Side-chain choices in a minibinder against a bacterial GAF domain-containing protein

The binder covered a surface near the N-terminus of its target, a bacterial GAF domain-containing protein. There, a loop bearing several hydrophobic side chains ran into a helix that mixed acidic and nonpolar residues. All structures were computed, and effects on binding were judged from a model of the interface rather than measured.

Target sequence: MSFDIPDLTGSITERYADLADAARGLVSGESDRIANAANLSALVYHSLPQLNWVGFYLYDGTELVVGPFQGKPACIRIPLDRGVCGAAARTRETQRVADVHAVPDHIACDGDSRSELVIPLVARDQLIGVFDLDSPVTDRFTAADQAGLEAIAAVFVESLG

Starting binder, 93 residues: SRMKYKNELHMFVYFFFRKILRAFKKYRDGEITKKELDEALEKVRQAMIKVFKGYGYTDDEIEEIFQLMVKFGSIPGVDVDAALKEIVALVLR

Here is the predicted structure of the unmutated complex.
Amino acid sequence: MSFDIPDLTGSITERYADLADAARGLVSGESDRIANAANLSALVYHSLPQLNWVGFYLYDGTELVVGPFQGKPACIRIPLDRGVCGAAARTRETQRVADVHAVPDHIACDGDSRSELVIPLVARDQLIGVFDLDSPVTDRFTAADQAGLEAIAAVFVESLG
Amino acid sequence: SRMKYKNELHMFVYFFFRKILRAFKKYRDGEITKKELDEALEKVRQAMIKVFKGYGYTDDEIEEIFQLMVKFGSIPGVDVDAALKEIVALVLR
Repeated sequence: MSFDIPDLTGSITERYADLADAARGLVSGESDRIANAANLSALVYHSLPQLNWVGFYLYDGTELVVGPFQGKPACIRIPLDRGVCGAAARTRETQRVADVHAVPDHIACDGDSRSELVIPLVARDQLIGVFDLDSPVTDRFTAADQAGLEAIAAVFVESLG
Repeated sequence: SRMKYKNELHMFVYFFFRKILRAFKKYRDGEITKKELDEALEKVRQAMIKVFKGYGYTDDEIEEIFQLMVKFGSIPGVDVDAALKEIVALVLR
């Protein structure tokens, strides 16, 4: 017996609406940040094409520390003044990067990554961390992907209570 | 016991029920025909059979769950949270 995931069909908007609904169900009744980050990383990683890393970096009061993820081993610690993840945490604005090789301060945790989407996680004006997605394809993340994945990030933040 | 799959089953209940809700809304809004609604509901039924059989549900149990989702989905303005709770309670019984 194996764990199944939803089969997403239809338009990109419909797929993300379905994915957000699956995410809400998956975290329903659970408030543990590690458990929910682990399951949401797995859900997103296995539900969407052309992702080579999906995971969370959690803020420890000083810097971002790798939390639950799917993909190859990653950078363990990221200062807030460096990289795409640092920029997302510092500015509290989503960073959508079409080509990581064109970013001068990109931290190359996985040499196969070509594009990246990093969504800050903020609850009650407190930085929790970031939700980070990498793709081996340039320009993988459109405005529709950003909006859909921001909804997933909101599911995570709301699950913490 | 199906409680060890609680989170997975919640995920699928939310996923399938929301798909049914959206199909009925499209039908009420005139975006799809009755035939297209029936086809969409049948696709959900078949997907539910495939998924819930893997968790050990019988055909009769799956049909009961599906019919409850359709019942709630057919009601304009249904209280979605209350409906989800009833469906989950049936699934985890």

The starting binder met the target through its first helix. Binder residues E8, M11, F12 and F15 lay against the target loop, with M11 and F15 also reaching the target helix. Binder residues N7, H10 and Y14 covered the stretch from target R24 to S28, while binder R18, K19, R22 and K26 formed salt bridges along the acidic row of target E14, D18 and D21. Each trial was compared with the reference, meaning the best design up to that point.

1. M11Y made predicted binding much weaker. In the reference, M11 on binder helix 1 lay between F3 and P6 of the target loop and A22 and L26 of the target helix. The tyrosine variant could not be placed reliably on the target, so its contacts were unknown. A flexible methionine can adapt to an irregular nonpolar hollow, and a rigid ring with a polar hydroxyl probably could not. M11 was retained.

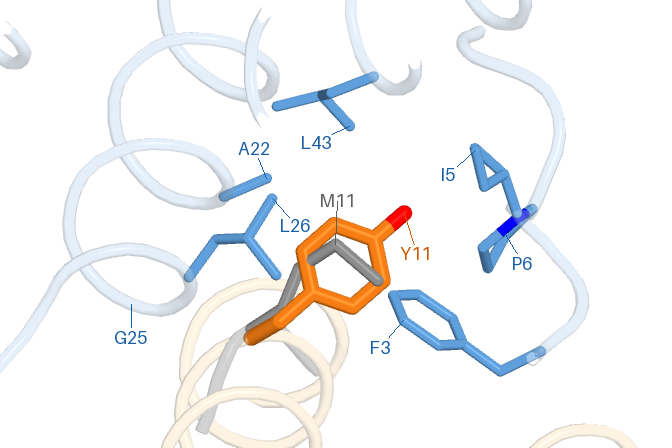
Binder mutation M11Y near target F3, P6, A22 and L26, with the old side chain in gray, the new one in orange and target residues in blue. Dashes in these pictures mark polar contacts in a single prediction; only those that persist from model to model count as bonds in the text.

2. With M11L and R22V together, the binder was predicted to bind far worse. Both positions were on helix 1: leucine replaced the methionine in the nonpolar hollow, and valine removed the charge that had paired with target D18 and D21. No trustworthy arrangement of the complex emerged. Poor fit of the branched leucine, loss of the salt bridges, or both could have been responsible, and neither mutation was kept.

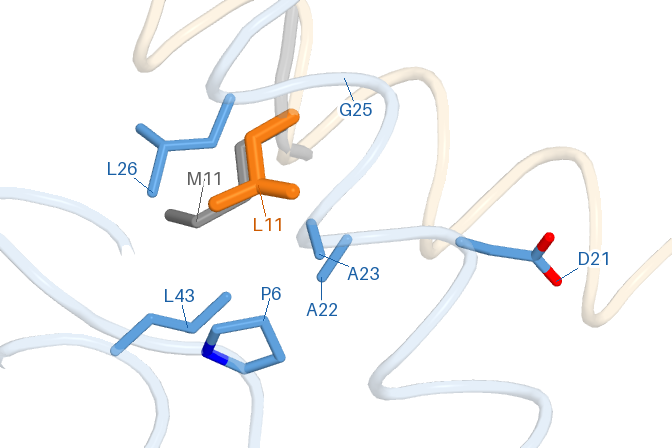
Binder mutation M11L, overlaid on the earlier design's pose, with target P6, A22, L26 and L43.

3. The modelled interaction became much weaker with M11Q, leaving the reference unchanged. Glutamine resembles methionine in length and flexibility, but ends in an amide that needs hydrogen-bond partners, which the side chains of target F3, P6, A22 and L26 could not offer. Although the variant's position was uncertain, the result suggested that this site needed nonpolar character as well as a suitable size.

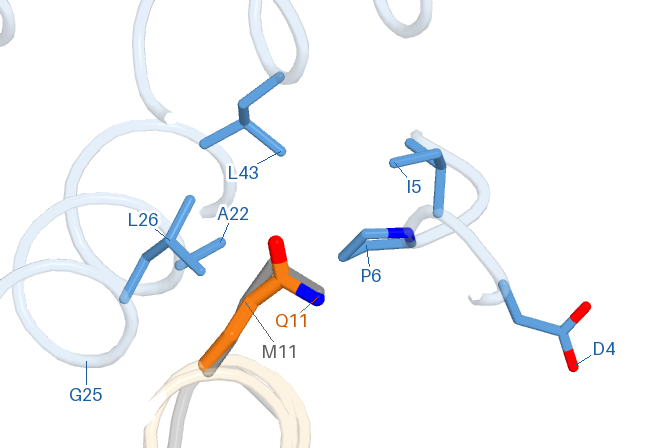
Binder mutation M11Q among target I5, P6, A22 and L26.

4. R22M and Y55F were jointly predicted to destabilize the complex severely. Binder R22 had formed salt bridges with target D18 and D21, whereas Y55, on binder helix 2, had only grazed target F3 and D4. The variant had no dependable binding geometry. Losing the charge seemed a likelier cause than losing a peripheral hydroxyl, but this trial could not separate the two. Both were discarded.

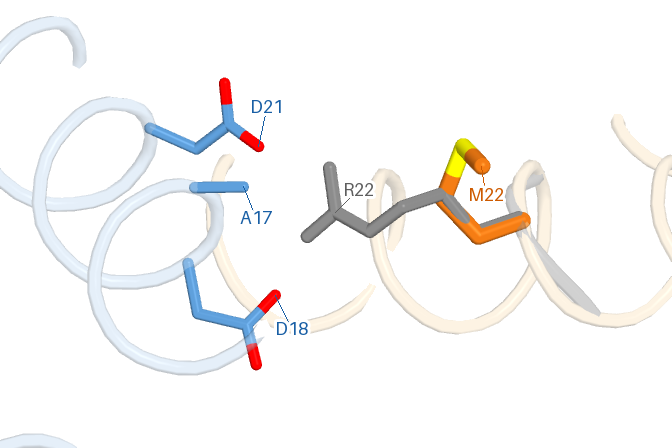
Binder mutation R22M, superimposed on the earlier design's pose, beside target A17, D18 and D21.

5. F15L was expected to hurt binding and was not adopted. The ring of binder F15, on helix 1, had spanned the target's loop and helix by resting against P6 and D18. Leucine is also hydrophobic, but it is smaller and lacks a flat face, so it may have filled that space less well. The model gave no reliable placement against which to check this.

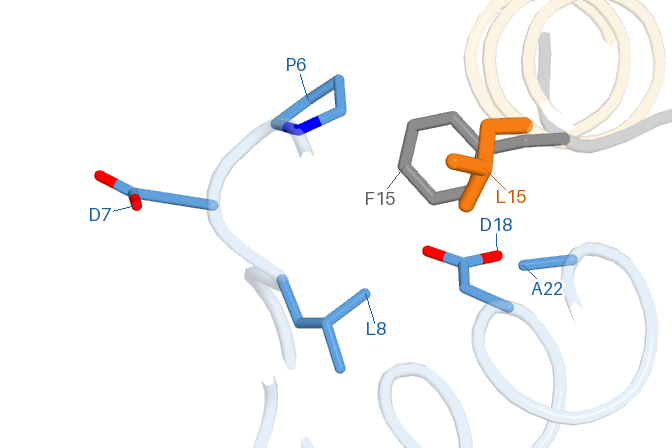
Binder mutation F15L with target P6, L8, D18 and A22.

6. Predicted binding was stronger with K43E. The lysine, on binder helix 2, had made no consistent contact with the target. Glutamate settled against target L8 and T9 and formed hydrogen bonds to T9, including one to its backbone. A carboxylate can accept hydrogen bonds that lysine cannot, which plausibly gave helix 2 its own hold on the loop. Elsewhere, binder M11 exchanged target P6 for I5, and binder F15 gained target I5 and L8. Binder F12 lost target I5, and binder R22 lost its salt bridge to target D21. This variant became the reference.

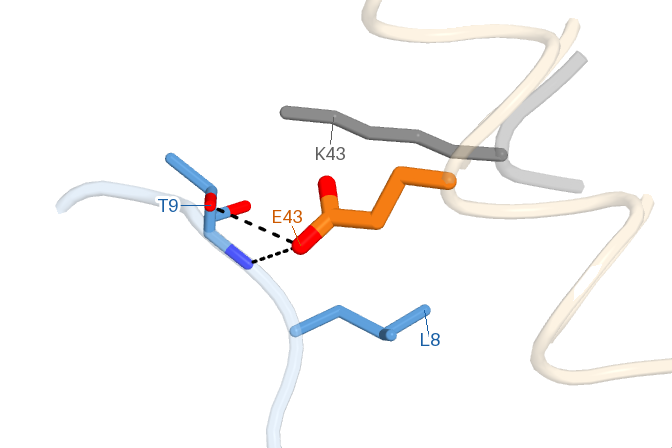
Binder mutation K43E beside target L8 and T9.

7. F15H greatly weakened the modelled interaction, so phenylalanine stayed. Binder F15 was by now surrounded by target I5, P6, L8, D18 and A22, while the histidine variant found no well-defined position. Histidine keeps a flat ring but is smaller and more polar. Taken with the leucine result, this suggested that the largely nonpolar site needed a ring that was both large and hydrophobic.

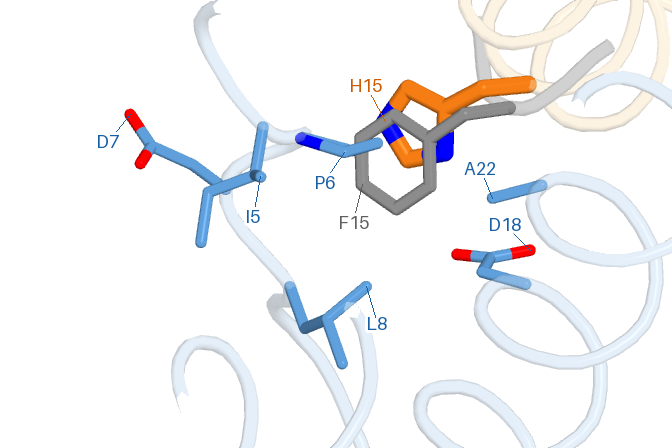
Binder mutation F15H among target I5, P6, L8, D18 and A22.

8. A variant carrying E8M and M11Y was predicted to bind much worse and was set aside. On binder helix 1, E8 had touched target F3, and M11 had touched target F3, I5, A22 and L26. The new contacts could not be established. M11Y had been very damaging alone in trial 1 and probably sufficed to explain the loss, so little could be concluded about E8M.

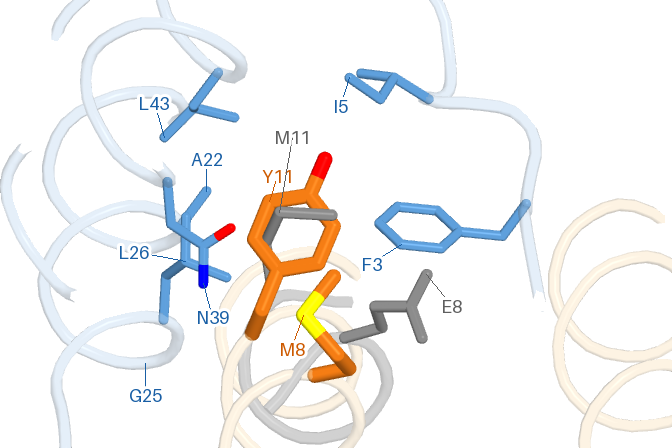
Binder mutations E8M and M11Y with target F3, I5, A22 and L26.

9. R22Y was expected to hurt binding badly. In the reference, binder R22 lay along target E14, donated a hydrogen bond to its backbone and formed a salt bridge with target D18. The tyrosine variant's placement was unresolved, but a neutral ring could not have reproduced the ion pair, a likely cost against so acidic a surface. Arginine was kept.

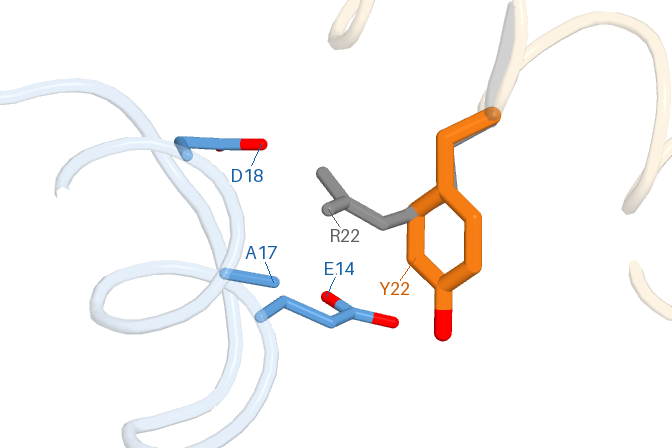
Binder mutation R22Y, overlaid on the earlier design's pose, near target E14, A17 and D18.

10. With F15I, predicted binding was far weaker, and the reference stood. The mutation removed the ring that had contacted target I5, P6, L8, D18 and A22, and no convincing bound arrangement remained. Isoleucine branches close to the backbone and presumably could not cover the same area. As with leucine, hydrophobicity alone appeared insufficient.

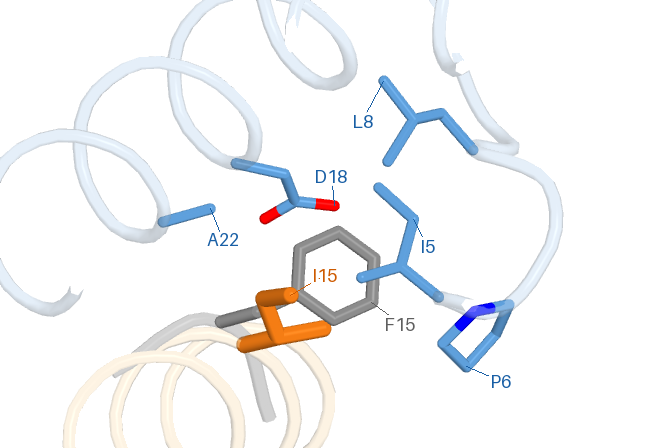
Binder mutation F15I near target I5, P6, L8, D18 and A22.

11. H10T and Y55V were jointly predicted to stabilize the complex. On binder helix 1, T10 kept the histidine's contact with target G25 but gave up target S28. On helix 2, V55 rested against target M1 and F3, where tyrosine had only brushed target S2 and F3. Binder Y5 also reached target F3, and binder K19 gained a hydrogen bond to target T9, although binder M11 lost target F3 and I5, and binder F15 lost target I5. Closer nonpolar packing around the target's N-terminus may have helped, but neither mutation could be credited alone. Both entered the reference.

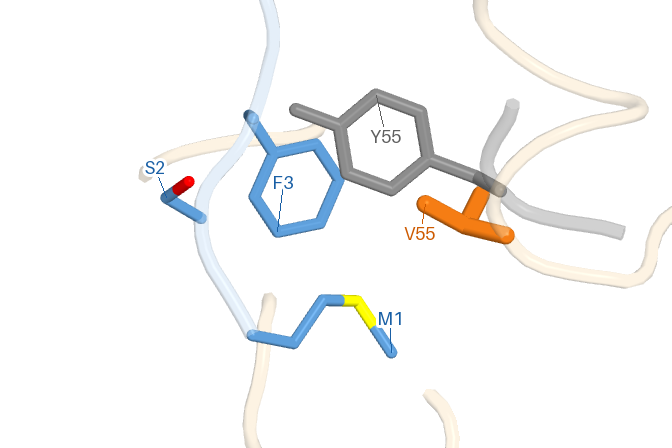
Binder mutation Y55V beside target M1, S2 and F3.

12. R22K made the modelled interaction much weaker and was rejected. Binder R22 had lain against target E14 and formed salt bridges with target E14 and D18, whereas lysine paired with target D18 and D21. Contacts of binder F12 with target D4 and of binder R18 with target D18 also disappeared. Since salt bridges persisted, the contacts did not fully explain so large a loss. Arginine's longer reach and broad guanidinium group may have mattered in addition to its charge.

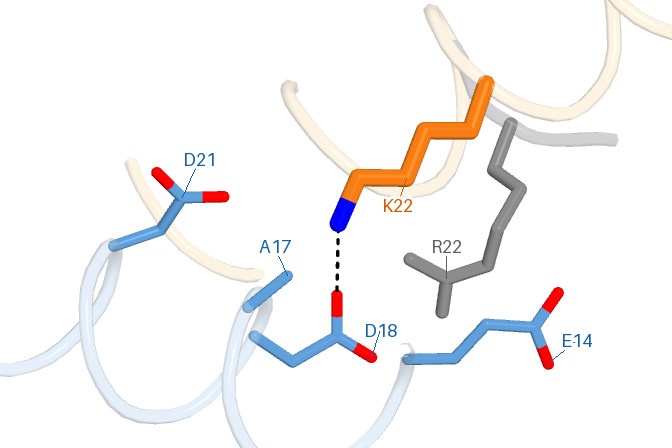
Binder mutation R22K with target E14, A17, D18 and D21.

13. The E8I variant was predicted to bind better and became the reference. Both the old and the new side chain on binder helix 1 contacted target F3, but isoleucine offered that ring a hydrocarbon surface in place of a charged group, probably a better match. The gain came even though binder N7 lost its hydrogen bonds to the backbone of target L26 and S28, and binder F12 lost contact with target F3.

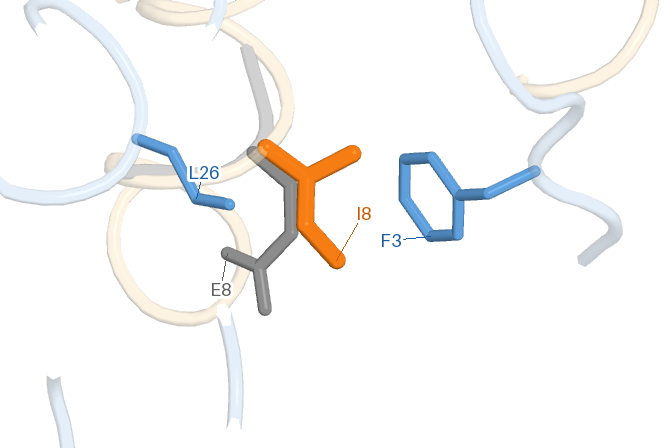
Binder mutation E8I with target F3 and L26.

14. R18G made predicted binding much stronger. On binder helix 1, R18 had touched target D18 and D21 and formed a salt bridge with the latter, but it had also sat close to the positive charge of target R24. Glycine made only glancing contact with target D21. Binder M11 and F15 regained target I5, and binder F12 regained target F3, while binder M11 and F12 lost target P6 and binder N7 lost target L26. Relief of repulsion or crowding may have outweighed both the lost salt bridge and glycine's usual cost in a helix. The mutation was carried forward.

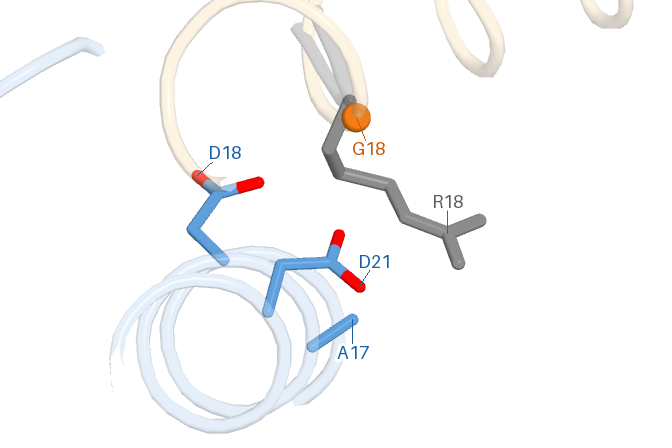
Binder mutation R18G near target A17, D18 and D21.

15. V55F left predicted binding essentially unchanged. In this reference, V55 on binder helix 2 only skimmed target M1 and F3. Phenylalanine lay more fully against both, and binder Y5 gained target M1. However, binder K19 and E43 lost contact with target L8, and K19 lost its hydrogen bond to the backbone of target T9, so gains and losses may have cancelled. Tolerance of phenylalanine here also pointed to R22M as the problem in trial 4, albeit in a different background. Valine was retained.

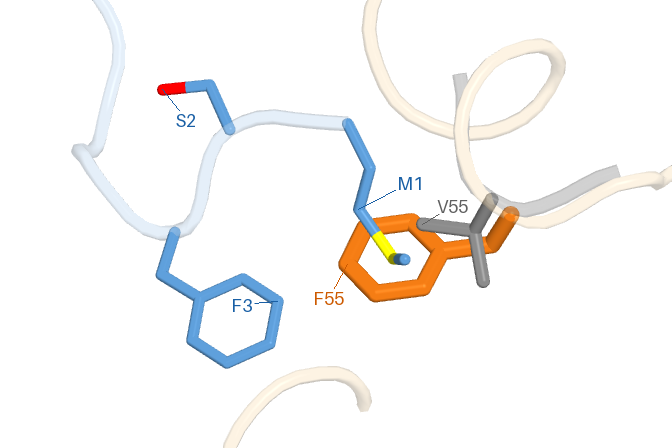
Binder mutation V55F beside target M1, S2 and F3.

The best design was that of trial 14. It carried E8I, H10T, R18G, K43E and Y55V, had a confidently modelled interface, and was predicted to bind far better than the starting binder.

Final binder: SRMKYKNILTMFVYFFFGKILRAFKKYRDGEITKKELDEALEEVRQAMIKVFKGVGYTDDEIEEIFQLMVKFGSIPGVDVDAALKEIVALVLR

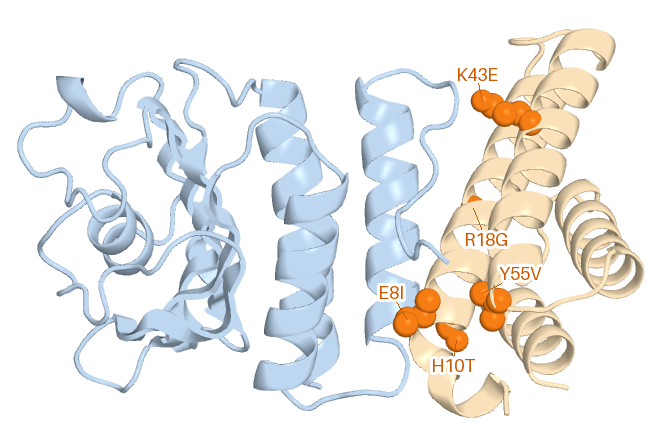
The whole final complex, with the target in pale blue, the binder in pale orange and side chains that differ from the start as orange spheres.

Against this target, the predictions favored a nonpolar core on binder helix 1, with a flexible methionine at position 11 against target I5, A22 and L26, and a phenylalanine at position 15 between the target's loop and helix. Binder Y5, I8 and F12 gathered around target F3, with isoleucine preferred to glutamate at position 8. At nearby binder position 55, valine and phenylalanine served about equally well.

Beside that core, the favored design met the target's acidic row with binder K19, R22 and K26. Of these only position 22 was varied, and it called specifically for arginine. The predictions also favored a hydrogen-bond-accepting glutamate at binder position 43, facing target T9, and glycine at binder position 18. They argued against tyrosine or glutamine at binder position 11, smaller aliphatic or polar side chains at 15, replacing R22 even with lysine, and a bulky, positive arginine at 18 next to target R24.